Interviewer: The target is a GatB/YqeY domain-containing protein from Actinomycetes.

Target sequence: MPVRQALRDDLKKALKERDKTATATIRSALAAIANAEAVPVPDDSQALPLGTVGLSSDVERRALDPEDVREILRAEAAERRTALAEYQRAGQQAMAERMRAELQVLARYVEPEEGRPS

Starting antibody Fv, each chain numbered sequentially: VH: EVQLVESGPALVKPTQTLTLTCSFSGFSSPKYLLGMSWIRQPPGKALEWLALILSTRRKEYITYSSSLKTRLTISKDTSKSQVVLTMTNMDPVDTATYYCARVGELIALASWYLDLWGRGTLVTVSS VL: QPVLTQPPSASGTPGQRVTISCSGSSSNIGSYAVSWYQQVPGTAPKLLIYGNNKRASGVPDRFSGSKSATSASLAISGLQSEDEADYYCAAEDSASGEPFVFGGGTKLTVL

Designer: Nothing here is measured; every structure and outcome is predicted.

Interviewer: Would H:Y32→R, H:E105→R and H:L109→I, all in the heavy chain, hurt binding?

Designer: Yes, they're predicted to hurt badly, and no reliable pose emerges. In the parent sequence, H:Y32 in CDR-H1 hydrogen-bonds to the target's D68, while H:E105 in CDR-H3 forms salt bridges with R74 and R81 (unprefixed residues are always the target's). An arginine there might be repelled, but the mutations can't be separated.

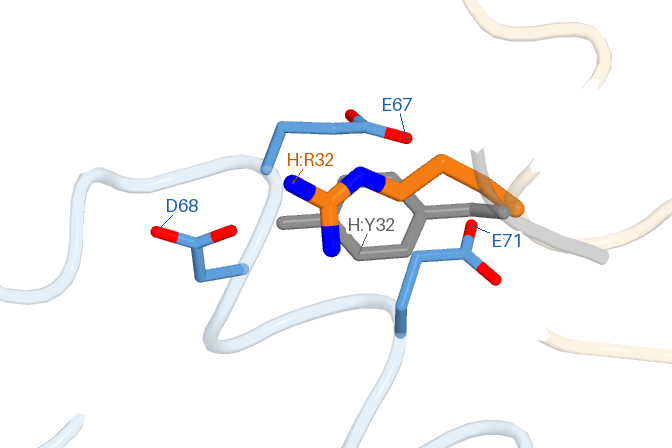
H:Y32→R laid onto the parent pose by E67, D68 and E71, with the old side chain gray, the new orange and target residues blue. These views use one predicted model apiece and draw its polar contacts as dashes; the text counts only contacts that most of the models share.

Interviewer: Does the variant with H:S29→G and H:I107→F bind more tightly?

Designer: No, predicted binding is weaker. H:I107 in CDR-H3 nestles against A77, L103, A107, V110 and E111. Phenylalanine also reaches R74, A78 and R81, but the pose shifts and H:Y32 loses its contacts. The ring may be too bulky, though the flexible glycine could contribute.

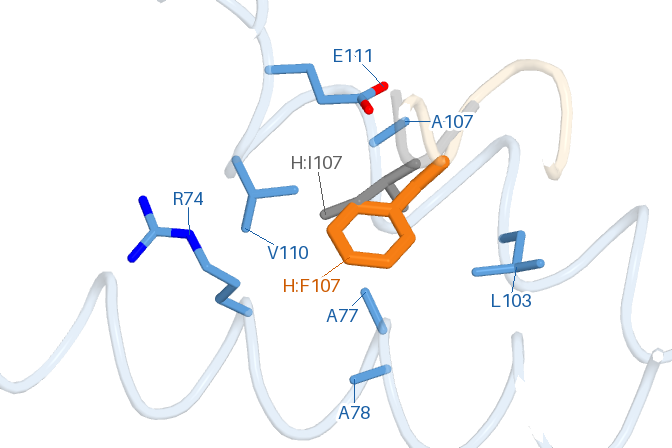
H:I107→F among A77, L103, A107 and V110.

Interviewer: Describe how the light-chain variant L:G97→L binds.

Designer: It's predicted to bind more tightly, and becomes the parent sequence. Glycine in CDR-L3 only grazes R89, whereas leucine rests against A85 and R89, probably burying helix surface that lay uncovered.

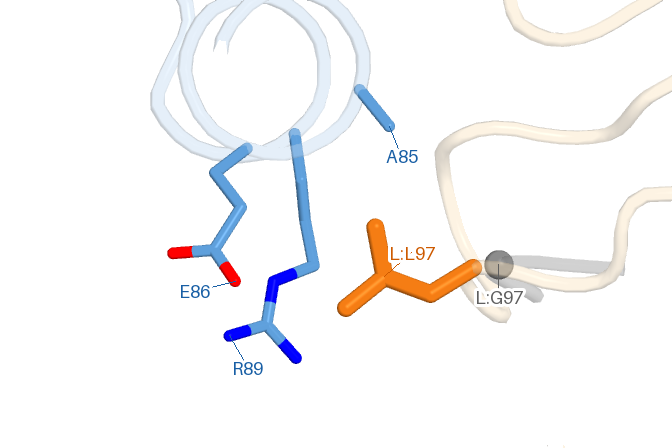
L:G97→L near A85, E86 and R89.

Interviewer: Could H:E105→Q with H:L106→Y give a tighter hold?

Designer: Yes, the modelled hold is tighter, and both carry forward. Glutamine trades the R81 salt bridge for hydrogen bonds to the backbone of R74 and A78; its amide can donate where a carboxylate cannot. Tyrosine keeps leucine's contact with E114, hydrogen-bonds to it and reaches E111. The pose also shifts, so the credit belongs to the pair.

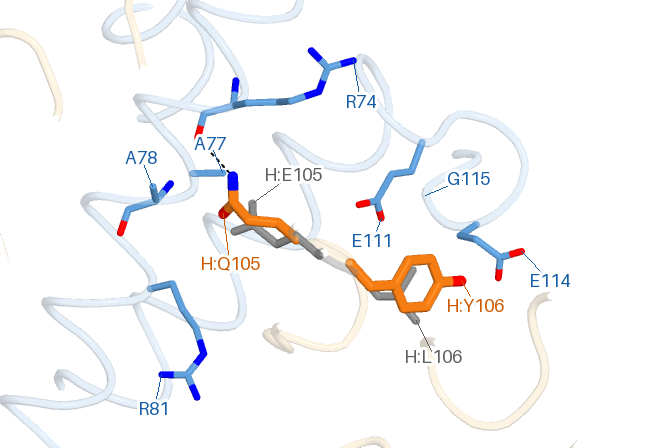
H:E105→Q and H:L106→Y with R74, A78, R81, E111 and E114.

Interviewer: With H:Q105→Y, does the binder become less sticky?

Designer: Yes, much less sticky in the prediction. The ring lies against A77 and R81, but the hydrogen bonds to the target backbone disappear. This lone mutation suggests that the amide's fit matters more than added bulk.

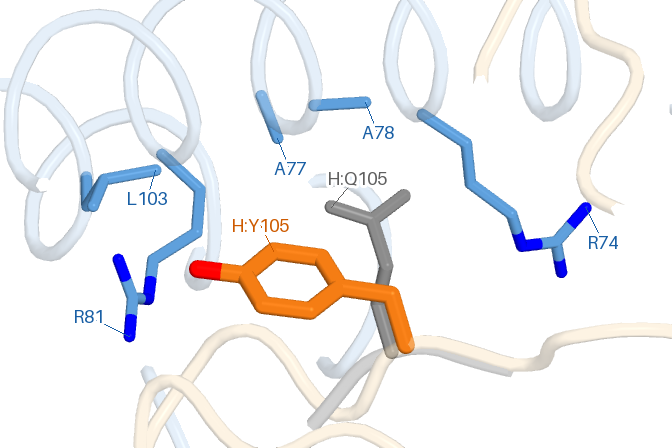
H:Q105→Y near R74, A77, A78 and R81.

Interviewer: Would H:I107→A and H:W112→F, both in CDR-H3, weaken binding?

Designer: Yes, they're expected to. Alanine keeps the backbone hydrogen bond to E111 but, of isoleucine's packing partners, retains only A107. Phenylalanine still leans on R81, as tryptophan does. The underfilled hydrophobic patch is the likelier cause, though it isn't isolated.

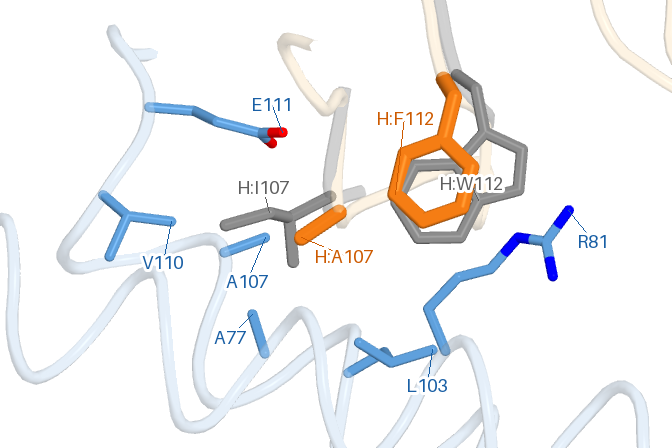
H:I107→A and H:W112→F with R81, L103, A107 and V110.

Interviewer: Is binding tighter with H:Y32→I, H:T56→G and H:Y61→F?

Designer: No, it's computed to be far weaker. Isoleucine gives up tyrosine's packing on A36, D68 and I72 and only brushes E71. In CDR-H2, glycine loses threonine's contact with A75 and hydrogen bond to E79. Phenylalanine adds A85 and E86 to T82, but the pose moves, and the losses apparently dominate.

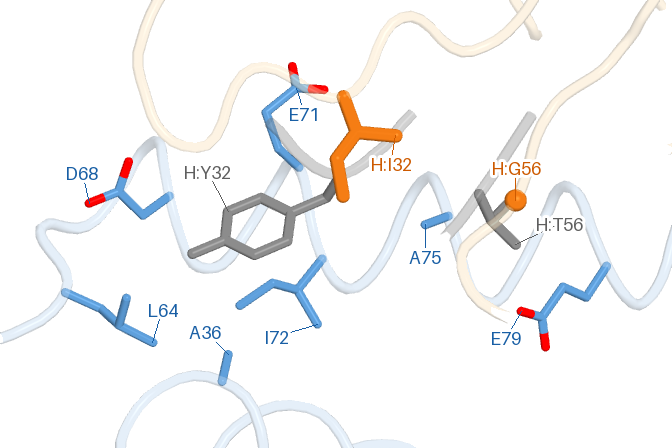
H:Y32→I and H:T56→G near D68, E71, I72, A75 and E79.

Interviewer: How does the variant with H:Q105→E, H:Y106→S and L:L97→N compare?

Designer: It's predicted to bind far more weakly. Glutamate loses the hydrogen bonds to the target backbone, and serine seems too short to replace tyrosine against E111 and E114. Asparagine gains a hydrogen bond to R89, but H:L33 lets go of E71, A75 and A78.

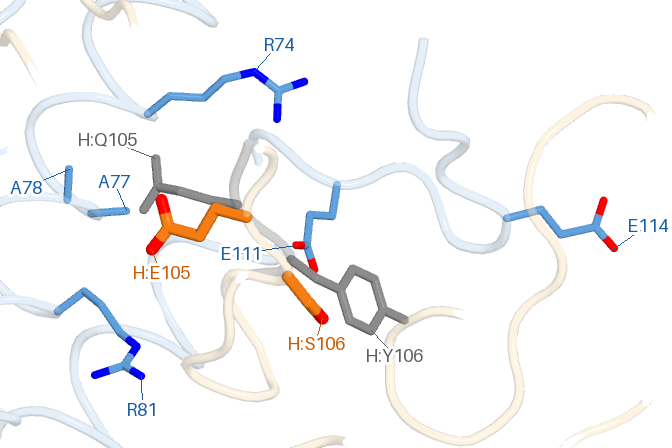
H:Q105→E and H:Y106→S with R74, A78, E111 and E114.

Interviewer: Could L:Y32→W, L:E92→D and L:A95→S tighten the hold?

Designer: Yes, the predicted hold is tighter, and all three join the parent sequence. In CDR-L1, tryptophan exchanges tyrosine's hydrogen bond to Q88 for broad packing across R81, L84, A85 and Q88. In CDR-L3, aspartate preserves the R81 salt bridge and serine just skims R89. The larger ring plausibly drives the gain, but it isn't tested alone.

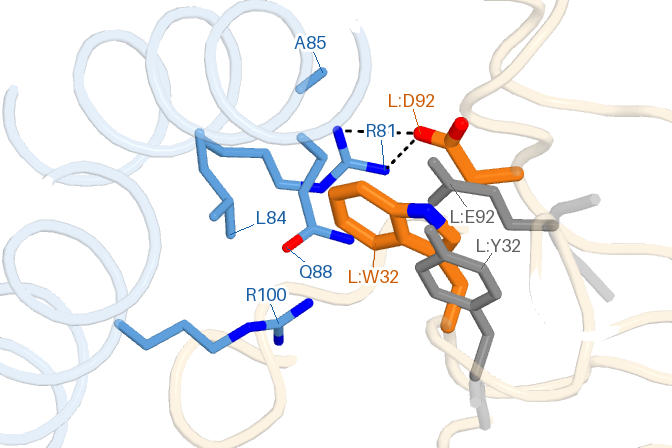
L:Y32→W and L:E92→D near R81, L84, A85 and Q88.

Interviewer: Do H:R58→K, H:I107→V and L:R55→L make the binder less sticky?

Designer: No, it's modelled as about equally sticky, so the parent sequence stays. Lysine in CDR-H2 keeps the E79 salt bridge and adds one with E76. Valine covers nearly the same patch as isoleucine, and L:55 in CDR-L2 has no lasting contact either way. The essential chemistry seems preserved.

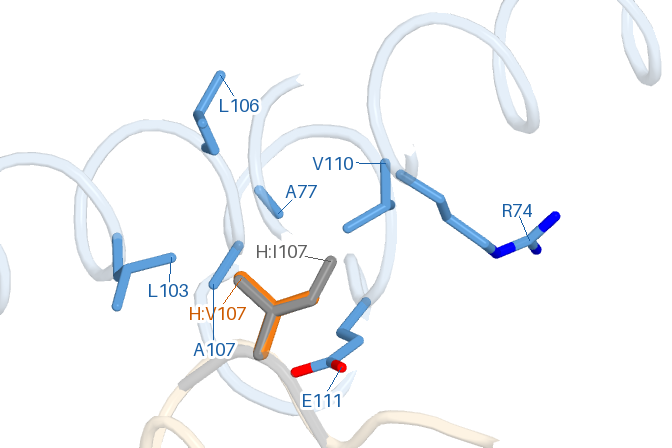
H:I107→V among A77, L103, L106, A107 and V110.

Interviewer: Would H:P30→N and H:Q105→W hurt?

Designer: Yes, they're predicted to. Neither residue at H:30 steadily touches the target. Tryptophan lies on A77, A78 and R81 but, like tyrosine, forfeits glutamine's hydrogen bonds. That loss probably matters, although removing proline could also loosen CDR-H1.

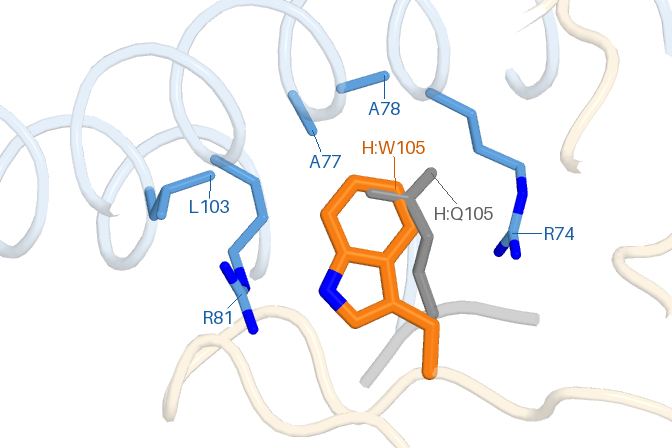
H:Q105→W near R74, A77, A78 and R81.

Interviewer: Does the variant with L:S57→Q and L:L97→F bind more tightly?

Designer: No, computed binding is essentially unchanged, and neither is kept. L:57 in CDR-L2 stays out of the interface. Phenylalanine covers A85, E86 and R89, just as leucine now does, so this surface seems to accept either hydrophobic shape.

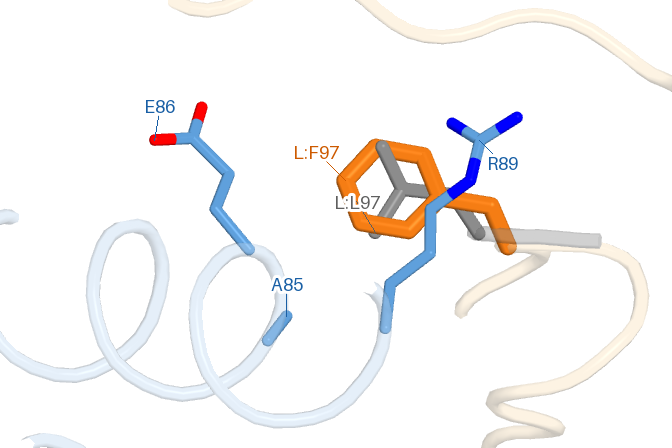
L:L97→F beside A85, E86 and R89.

Interviewer: Describe how L:S31→Q binds compared with the parent sequence.

Designer: It's expected to bind much the same, so serine stays. Both residues hydrogen-bond to R100 through their backbone in CDR-L1, which probably explains why the longer side chain adds nothing.

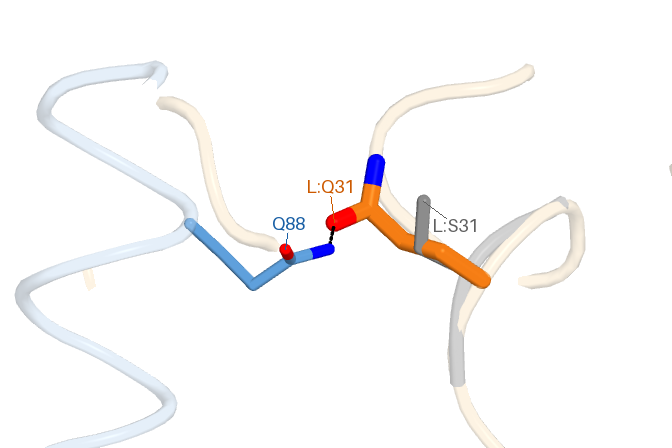
L:S31→Q near Q88.

Interviewer: Could H:Q105→E with H:Y106→L give a tighter hold?

Designer: No, the predicted hold is looser. These restore the starting residues. Glutamate loses the amide's hydrogen bonds without regaining a salt bridge, and leucine scarcely reaches E111, where tyrosine packs. H:L33 also slips off R74 and A75. This again supports the glutamine and tyrosine pair.

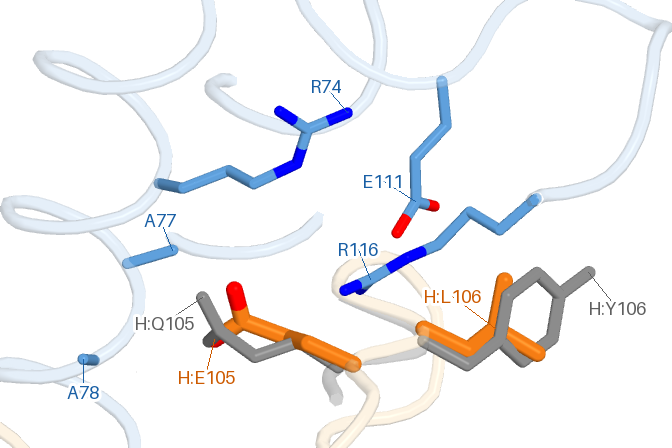
H:Q105→E and H:Y106→L with R74, A77, A78 and E111.

Interviewer: With L:Y50→R and L:D92→V, is the binder less sticky?

Designer: Yes, far less by prediction, with no dependable pose. Valine cannot make aspartate's salt bridge to R81. L:Y50 is a framework residue without steady target contact, but arginine there might disturb the neighbouring loops, so either mutation could be responsible.

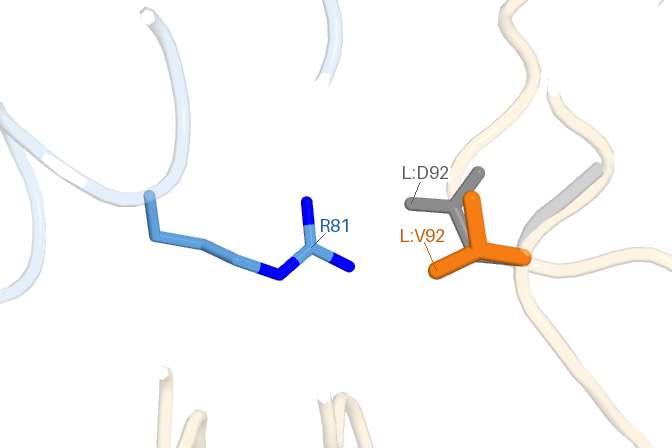
L:D92→V laid onto the parent pose beside R81.

Interviewer: Which design comes out best overall?

Designer: The one from the ninth trial, carrying H:E105→Q, H:L106→Y, L:Y32→W, L:E92→D, L:A95→S and L:G97→L. It's predicted to bind far better than the start, with a confidently modelled interface.

Its sequence is: VH: EVQLVESGPALVKPTQTLTLTCSFSGFSSPKYLLGMSWIRQPPGKALEWLALILSTRRKEYITYSSSLKTRLTISKDTSKSQVVLTMTNMDPVDTATYYCARVGQYIALASWYLDLWGRGTLVTVSS VL: QPVLTQPPSASGTPGQRVTISCSGSSSNIGSWAVSWYQQVPGTAPKLLIYGNNKRASGVPDRFSGSKSATSASLAISGLQSEDEADYYCAADDSSSLEPFVFGGGTKLTVL

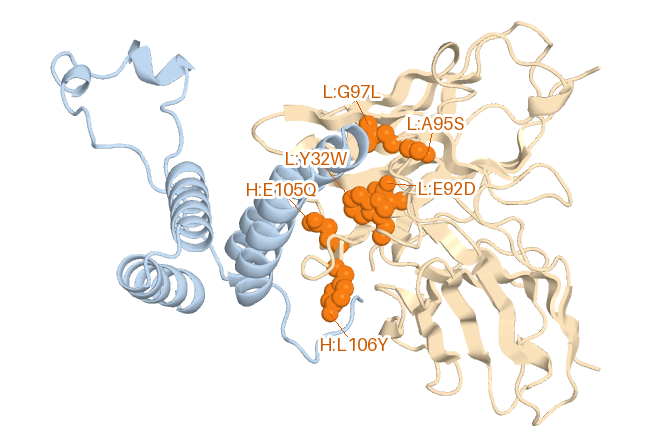
The whole final complex, with the target pale blue, the binder pale orange and side chains that differ from the start as orange spheres.

Interviewer: What does this target want from a binder?

Designer: The predictions favor close coverage of the helix running from D68 to R89. In CDR-H3, they favor glutamine at H:105 for the backbone of R74 and A78, tyrosine at H:106 against E111, and a medium-sized branched hydrophobe at H:107 for the patch around L103, A107 and V110. Elsewhere on the heavy chain, the best model keeps tyrosine at H:32 by E71 and I72, with threonine at H:56 and a positive charge at H:58 for E79.

On the light chain, they favor tryptophan at L:32 across R81 to Q88, an acid at L:92 for R81, and leucine or phenylalanine at L:97 over A85 and R89.

They argue against aromatic or charged residues at H:105, alanine or phenylalanine at H:107, trimming H:32 and H:56, and removing the acid at L:92. Only the cases for leucine over glycine at L:97 and glutamine over tyrosine at H:105 rest on single mutations; the other preferences are inferred from combinations.